A tyrosine sat midway along an exposed strand of the target, the THUMP domain of a probable tRNA sulfurtransferase from Methanobrevibacter smithii. A 63-residue minibinder paired its first strand with that edge through backbone hydrogen bonds, while its helix and second strand covered the surfaces on either side. All structures and binding outcomes here were computed, and none was measured experimentally.

Target sequence: GECLENLNKVFGVVSYSPAVSTYGNYEDIEKTLGEYVDNLVDDGFIGKDTRFAIKCRRVGNHDFTSQEMAAFCGSVVVKKVGCPVDLTNPELKIYVEVRDDEAFIYHEK

Starting binder: QRYYYYISARLYADETGELIYRFRKMLPVDGGPRDVRRRIEREIERIYEIFREVIEEYRRANQ

Predicted complex (target, then binder):
């Protein structure tokens, strides 16, 4: 859920989402992300018209760059849902954080 | 696969839209539903305490 709070010329947003971890390699990330996105479809958070972006961050040493992993994950979402990518003003941000050999997948609106 | 609850909090300046503060935390899904709910509630309370502190500092700096 999301909560807005306006306090004397400032405002806050608090949000929550389920998150899942898996092994930090392409195969496990692809499988886990696919399942995660299937759940987002079932829950109505993403559909064919939803503008989305992948946000990838890495901690540690990897055989890929953040850009390479983000592009890969984006292709997984597009193949499953057929929705447009919008890196500037997405309606849904899907995060893929790879820390050493572990990856975390979660989202924000 | 392991499961978590992701919490994200952001605080913005109303006039400029500037991000003043950001908090993110992963909470493992451990114990029963009441234990997880209590942990989430405590984190929410802590976020609001932090918001009050950050708002006060921001206000002082911009008087």
């Amino acid at each position: 859920g999301e909560c807005l709070e306006n306090l004397n010329k400032v405002f806050g947003v608090v949000s929550y989402s389920p998150a899942v971890s898996t092994y930090g390699n392409y195969e496990d990330i692809e499988k886990t992300l696919g399942e995660y996105v299937d759940n987002l479809v079932d829950d109505g958070f993403i559909g064919k018209d939803t503008r989305f972006a992948i946000k990838c961050r890495r901690v540690g040493n990897h055989d890929f760059t953040s850009q390479e992993m983000a592009a890969f994950c984006g292709s997984v979402v597009v193949k499953k849902v057929g929705c447009p990518v919008d890196l500037t003003n997405p309606e849904l941000k899907i995060y893929v954080e790879v820390r050493d050999d572990e990856a975390f997948i979660y989202h924000e609106k | 696969q392991r499961y978590y609850y992701y919490i994200s909090a952001r605080l913005y300046a109303d006039e400029t839209g500037e991000l003043i503060y950001r908090f993110r935390k992963m909470l493992p899904v451990d114990g029963g539903p009441r234990d997880v709910r209590r942990r989430i509630e405590r984190e929410i309370e802590r976020i609001y305490e932090i918001f009050r502190e950050v708002i006060e500092e921001y206000r002082r700096a911009n008087q």

At each step a script mutated the best design so far, called the parent. Residues belong to the binder unless they are identified as the target's.

## Step 1: Positions 14 and 44

Asp14 to Trp came with Ile44 to Leu. The loop aspartate had rested on the target's Lys9, and the helix isoleucine on its Tyr16. Predicted binding was essentially unchanged, and the parent stayed. Both contacts survived and Trp14 reached the target's Phe11, while Ile47 slipped off the target's Val14.

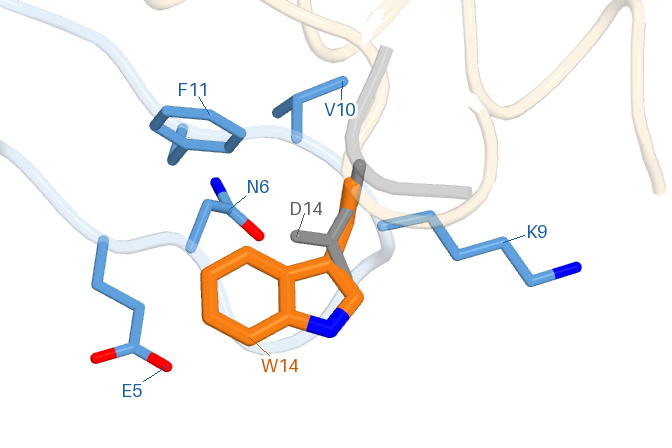
Asp14 to Trp, with the old side chain gray, the new one orange, and target residues including Lys9 and Phe11 blue. The close-ups each come from a single predicted structure, whose polar contacts are dashed; the description keeps to bonds found in a majority of the models.

## Step 2: Positions 10 and 14

Arg10 to Asp was paired with Asp14 to Glu, beside the target's Lys9. The first-strand arginine had formed a salt bridge with the target's Glu108, close to its like-charged Lys93. The calculation had no real preference, so the parent remained. Asp10 kept only its backbone bond, suggesting that lost attraction and relieved repulsion roughly cancelled.

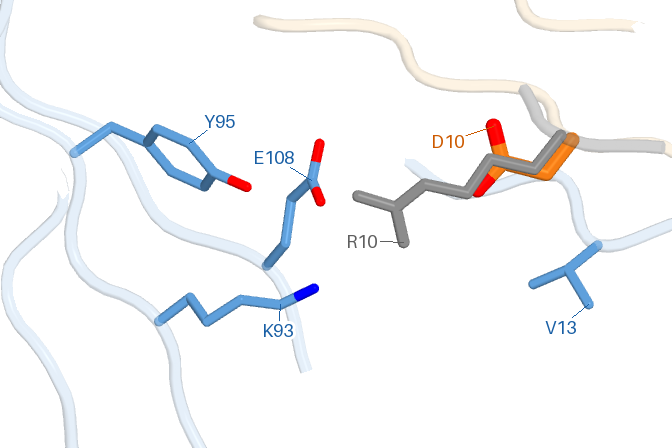
Arg10 to Asp near the target's Val13, Lys93 and Glu108.

## Step 3: Positions 12 and 13

Tyr12 to Leu and Ala13 to Arg altered the end of the first strand, where the tyrosine lay against the target's Phe11 and the alanine made only glancing contact. The variant performed about as well in silico and was not kept. Leu12 preserved both packing and backbone pairing, so an aromatic ring seemed dispensable there.

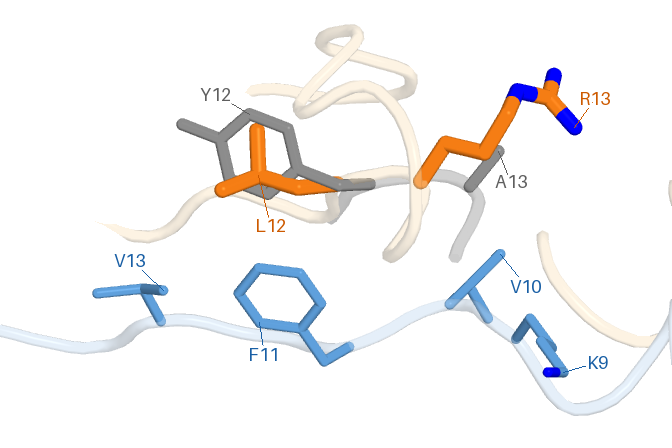
Tyr12 to Leu and Ala13 to Arg beside the target's Lys9, Val10 and Phe11.

## Step 4: Position 14

Asp14 to Glu, now alone, lengthened the side chain lying on the target's Lys9. Predicted binding held steady, and the parent was retained. Glu14 kept the backbone bond and also touched the target's Phe11, an addition that apparently counted for little.

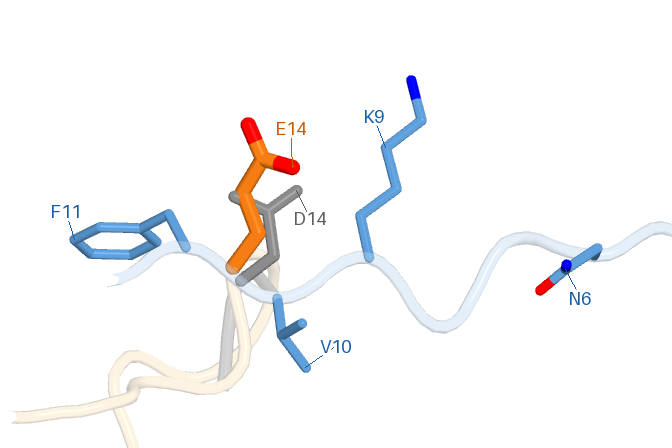
Asp14 to Glu beside the target's Lys9 and Phe11.

## Step 5: Positions 7 and 15

Ile7 to Ala accompanied Glu15 to Leu. Ile7 had packed from the first strand against the target's Tyr16, while the loop glutamate grazed its Lys9. By the model, this variant was far less likely to bind. It could not be placed reliably, so no new contacts could be read. Alanine may have left a hydrophobic cavity, but Leu15 could also have been responsible.

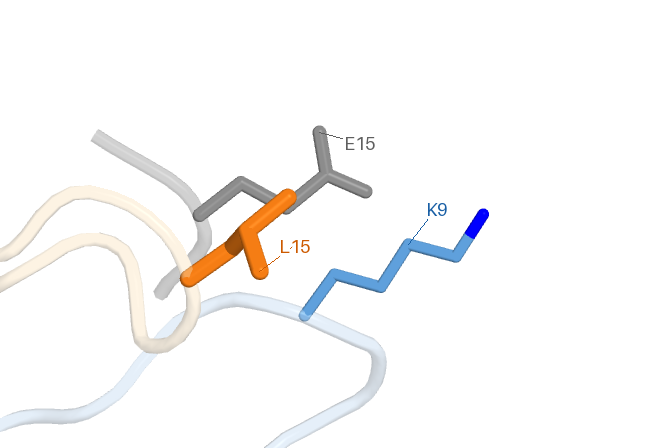
Glu15 to Leu near the target's Lys9, with the variant laid onto the parent's pose.

## Step 6: Positions 13 and 22

Ala13 to Tyr enlarged a residue at the fringe of the interface, and Arg22 to Tyr replaced a second-strand partner of the target's Glu108. The variant was predicted to bind about as well as the parent, which stayed. Tyr13 only brushed the target and Tyr22 found no lasting contact. A new hydrogen bond from Arg24 to the target's Tyr106 may have offset the missing salt bridge.

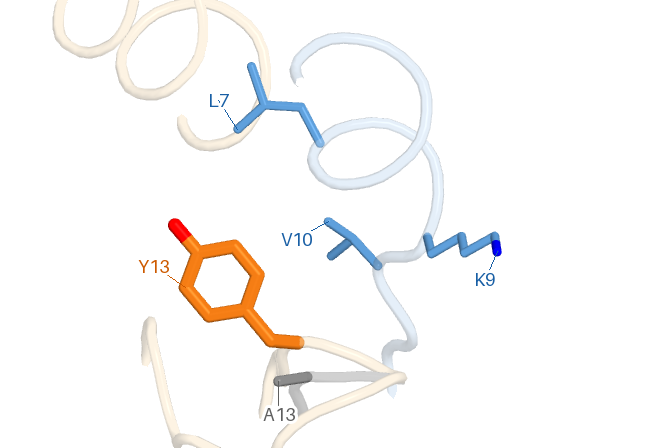
Ala13 to Tyr near the target's Leu7, Lys9 and Val10.

## Step 7: Position 24

Arg24 to Glu reversed a charge on the second strand that had sat close to the target's Arg57. Predicted binding improved, and this variant became the parent. Glu24 formed a salt bridge with that arginine. Turning repulsion into attraction was the likely reason, even though the binder's Arg22 now lay near the same positive charge.

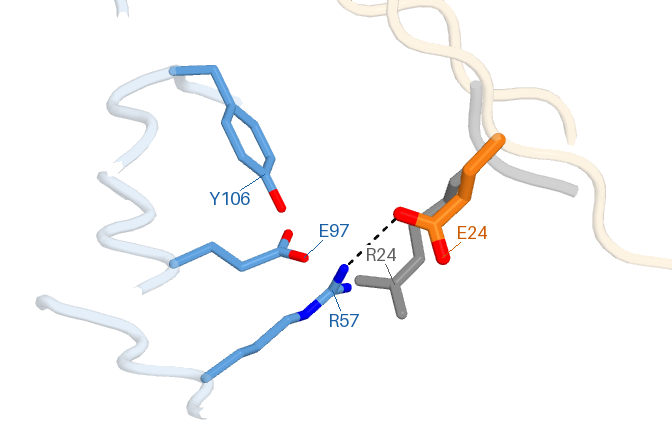
Arg24 to Glu among the target's Arg57, Glu97 and Tyr106.

## Step 8: Positions 5 and 10

Tyr5 to Trp and Arg10 to Glu both fell on the first strand. The tyrosine had covered the target's Tyr16, Ser17 and Pro18, and the arginine had paired with its Glu108. The calculation disfavored the combination. Trp5 covered the same residues, but Glu10 lost the salt bridge, and Ile44 and Ile47 came off the target. The larger ring may have displaced the helix, though neither mutation was isolated.

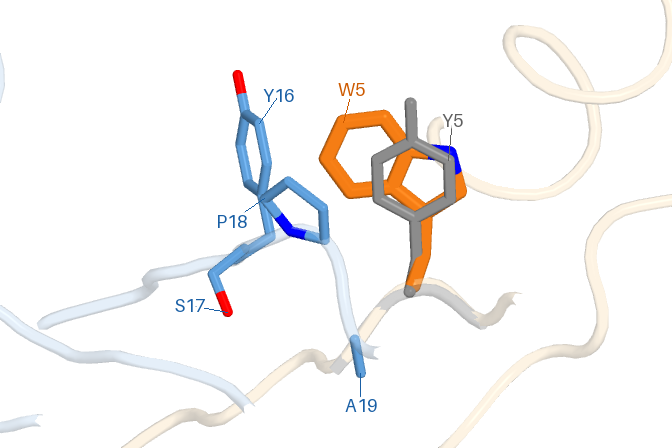
Tyr5 to Trp at the target's Tyr16, Ser17 and Pro18.

## Step 9: Position 5

Tyr5 to Phe removed just the hydroxyl from the ring lying across the target's Tyr16, Ser17 and Pro18. The variant was predicted to bind worse. Phe5 held on to the proline alone, which suggested that the hydroxyl extended the contact surface or helped seat the ring.

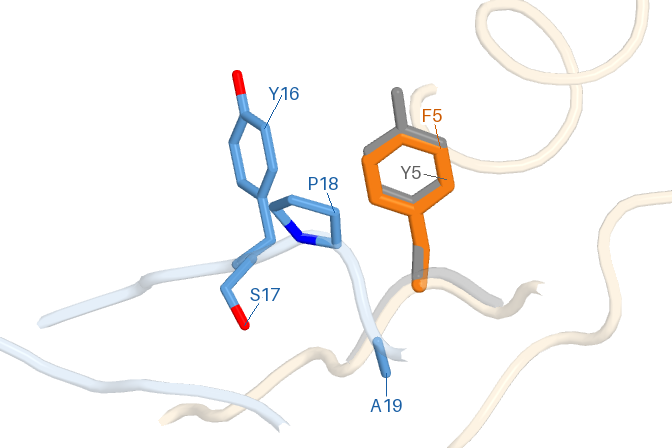
Tyr5 to Phe beside the target's Tyr16, Ser17 and Pro18.

## Step 10: Positions 4 and 5

Tyr4 to His and Tyr5 to Met replaced neighboring rings, the first on the target's Ala19 and Phe104, the second on its Tyr16 through Pro18. Predicted binding was greatly reduced. His4 retained its partners, whereas Met5 hardly reached the target, and Tyr6 and Ser8 lost the target's Glu108. A flexible chain probably substituted poorly for the flat ring at position 5, although His4 may have contributed.

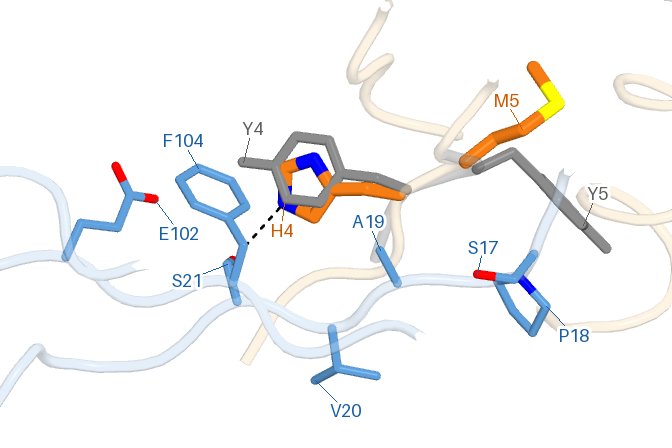
Tyr4 to His and Tyr5 to Met near the target's Pro18, Ala19 and Phe104.

## Step 11: Position 26

Met26 to Val shortened a second-strand residue nestled against the target's Ala19, Phe104 and Tyr106. This single mutation underperformed badly in silico. Val26 made no persistent contact, and Tyr5 lost the target's Tyr16. Valine generally suits strands, but it seemed too short to reach this largely aromatic patch.

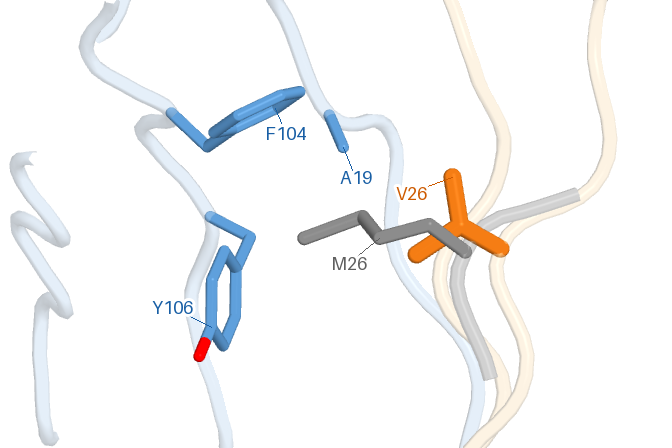
Met26 to Val opposite the target's Ala19, Phe104 and Tyr106.

## Step 12: Positions 11 and 15

Leu11 to Val was combined with Glu15 to Leu. Leu11 had leaned from the first strand onto the target's Val10, while Glu15 skimmed its Lys9. The pair was strongly disfavored by the calculation. Both new residues made only marginal contact. Lost packing at position 11 was a plausible cause, but Leu15 had also been present in step 5 and remained a suspect.

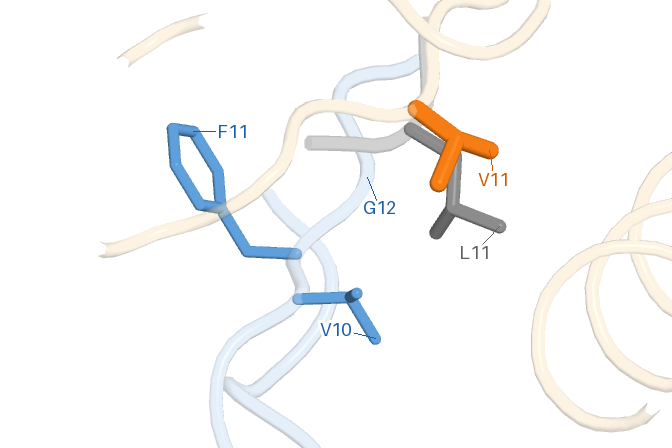
Leu11 to Val beside the target's Val10, Phe11 and Gly12.

## Step 13: Positions 10 and 62

Arg10 to Leu replaced a partner of the target's Glu108, and Asn62 to Tyr changed a helix residue with no stable target contact. The model rated the variant less likely to bind. Leu10 kept its backbone bond, but the salt bridge vanished, as did the contacts of Tyr6 and Ser8 with that glutamate. This wider loss may explain the contrast with step 2, though the parent and accompanying mutation also differed.

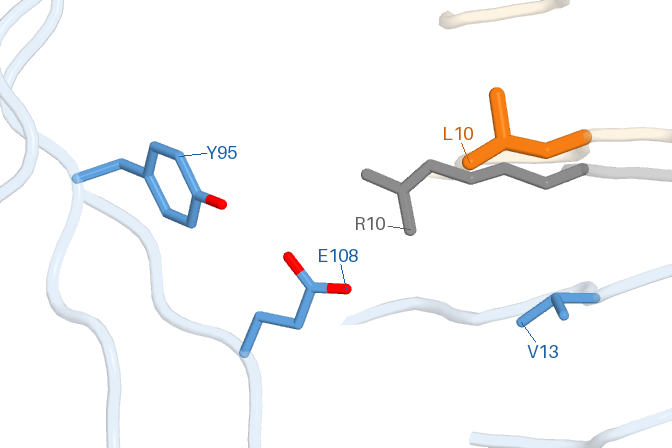
Arg10 to Leu near the target's Val13, Tyr95 and Glu108.

## Step 14: Positions 14 and 44

Asp14 to Ile and Ile44 to Trp changed the residues on the target's Lys9 and Tyr16, respectively. Predicted binding fell sharply. Ile14 gained contacts, but Trp44 lay on the target's Val14 instead of its Tyr16. Ile47 lost that valine, and Tyr5 lost the target's Pro18. Since step 1 had tolerated a bulky residue at 14 and leucine at 44, crowding by Trp44 seemed the likelier cause.

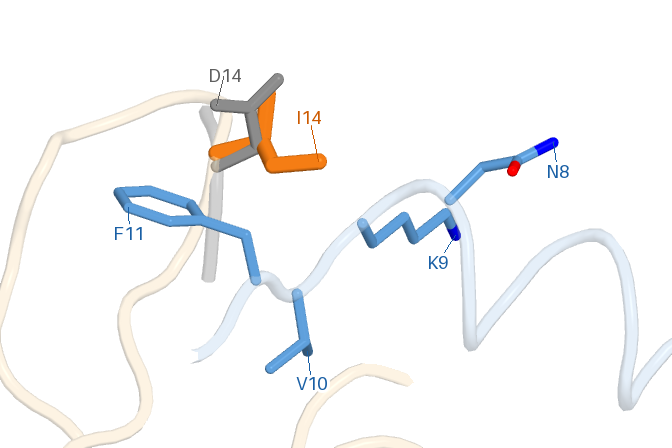
Asp14 to Ile beside the target's Lys9, Val10 and Phe11.

## Step 15: Positions 3 and 14

Tyr3 to His came with Asp14 to Glu. The first-strand tyrosine had touched the target's Val20, and the aspartate its Lys9. The variant outperformed the parent in silico, and both mutations were carried forward. His3 kept the valine contact, and Glu14 again added the target's Phe11. The neutral result of step 4 pointed toward His3 or the combination, but the contacts offered no clear explanation.

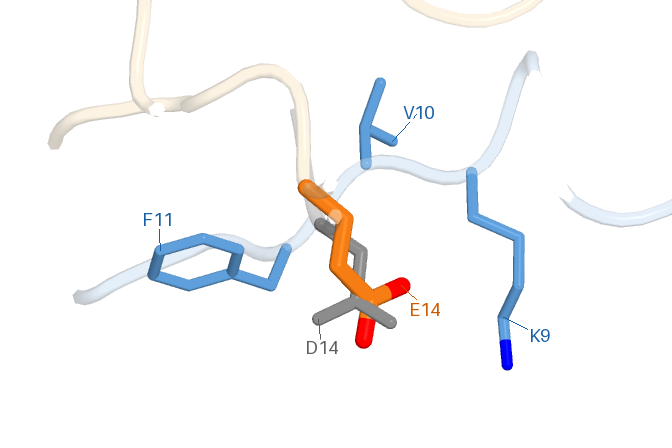
Asp14 to Glu with the target's Lys9, Val10 and Phe11.

## Step 16: Positions 1 and 10

Gln1 to Trp was joined by Arg10 to Ser. The terminal glutamine had touched the target's Val20 and hydrogen-bonded to its Thr32 and Glu35, while the arginine bridged to its Glu108. Predicted binding was reduced. Trp1 packed on the target's Thr32 and Glu35 but lost the valine and the hydrogen bond to the glutamate, and Ser10 kept only backbone pairing. Either loss of polar contact could have mattered.

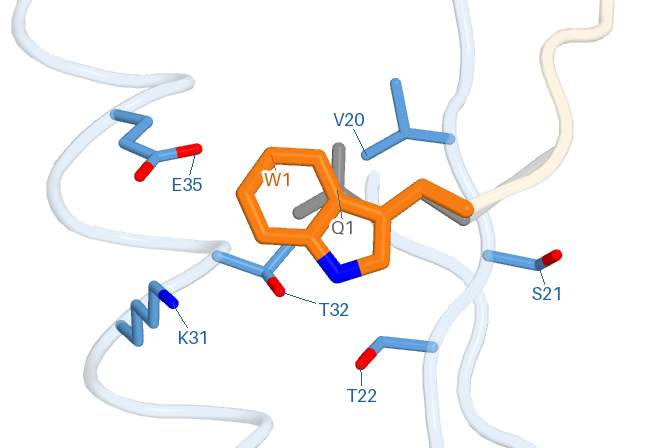
Gln1 to Trp near the target's Val20, Thr32 and Glu35.

## Step 17: Positions 5 and 47

Tyr5 to His changed the ring over the target's Tyr16 through Pro18, and Ile47 to Leu changed a helix residue on its Val14. The result was predicted to bind far worse. Leu47 kept its partner. His5 hydrogen-bonded to the target's Tyr16 but no longer covered its Ser17 or Pro18, and Ile44 lost its packing. The new bond probably could not repay the lost surface, though Leu47 was not tested separately.

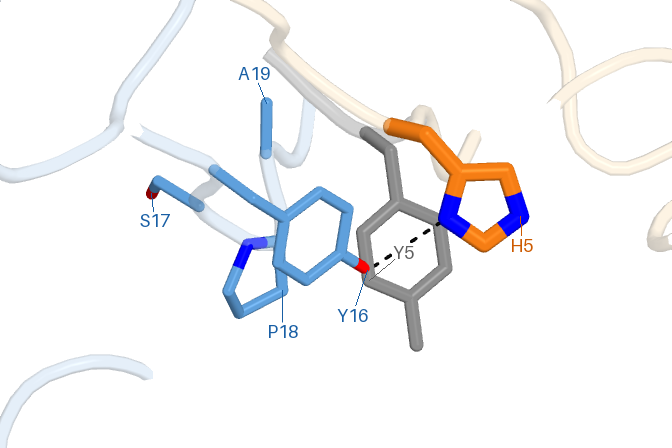
Tyr5 to His at the target's Tyr16, Ser17 and Pro18.

## Step 18: Positions 20 and 35

Ile20 to Leu altered a second-strand contact with the target's Val10, and Asp35 to Val a helix position with no regular target partner. The calculation favored this variant, which became the parent. Leu20 only grazed the target and Val35 stayed clear, but Tyr58 now packed against the target's Asn8 and Arg59 hydrogen-bonded to that residue's backbone. The helix may have settled differently, but neither mutation could be credited alone.

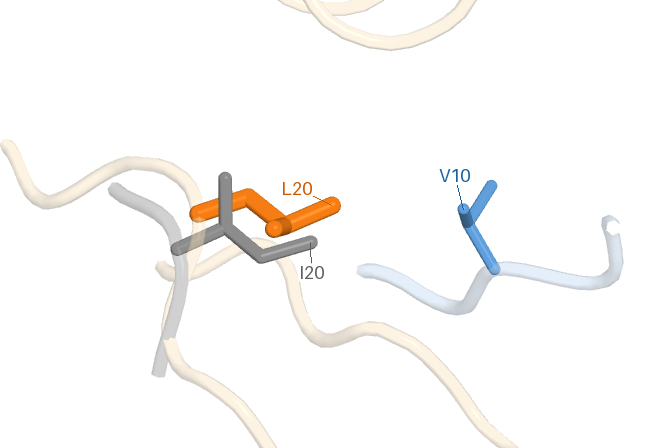
Ile20 to Leu beside the target's Val10.

## Step 19: Positions 20 and 47

Leu20 to Ile reverted the residue skimming the target's Val10, while Ile47 to Glu put a charge where the helix met its Val14. This variant underperformed in silico. Ile20 remained marginal, Glu47 made no sustained contact, and Leu11 lost the target's Val10. A carboxylate probably suited the nonpolar surface poorly, although the reversion may also have cost something.

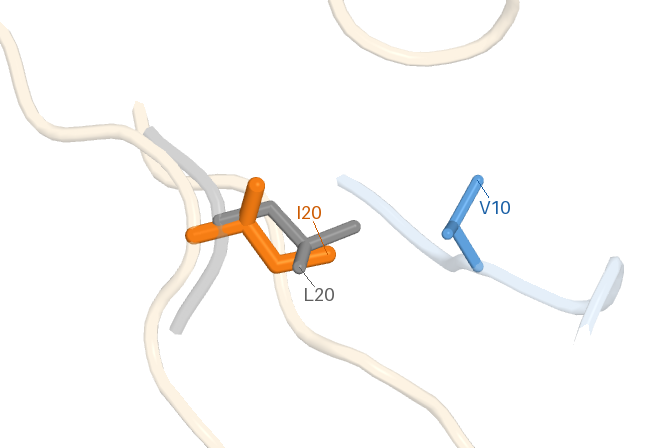
Leu20 to Ile beside the target's Val10.

## The final design and the target's preferences

The best of the series was the design from step 18, predicted to bind far better than the start and with a confidently modelled interface. It carried Tyr3 to His, Asp14 to Glu, Ile20 to Leu, Arg24 to Glu and Asp35 to Val.

Final binder: QRHYYYISARLYAEETGELLYRFEKMLPVDGGPRVVRRRIEREIERIYEIFREVIEEYRRANQ

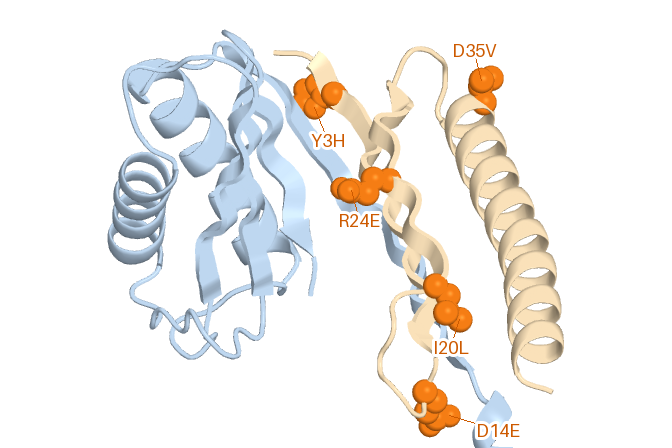
The final complex, with the target pale blue, the binder pale orange, and side chains that differ from the start as orange spheres.

The predictions favored a binder that paired its backbone along the target from Lys9 to Ser21 and packed closely on both sides. Single mutations gave the clearest evidence, supporting an acid at binder position 24 facing the target's Arg57, tyrosine at 5 across its Tyr16 through Pro18, and the long, nonpolar methionine at 26 against its Ala19, Phe104 and Tyr106.

Paired mutations suggested, less firmly, a preference for medium-sized aliphatic residues at binder positions 7 and 44 around the target's Tyr16, at 11 on its Val10, and at 47 on its Val14. Later parents fared better in the calculation with Arg10 left beside the target's Glu108, while positions 12 to 14 tolerated varied side chains. The predictions argued against a positive charge at 24, shortened hydrophobic anchors and any tested replacement of Tyr5, and more tentatively against great bulk at 44, charge at 47 and leucine at 15.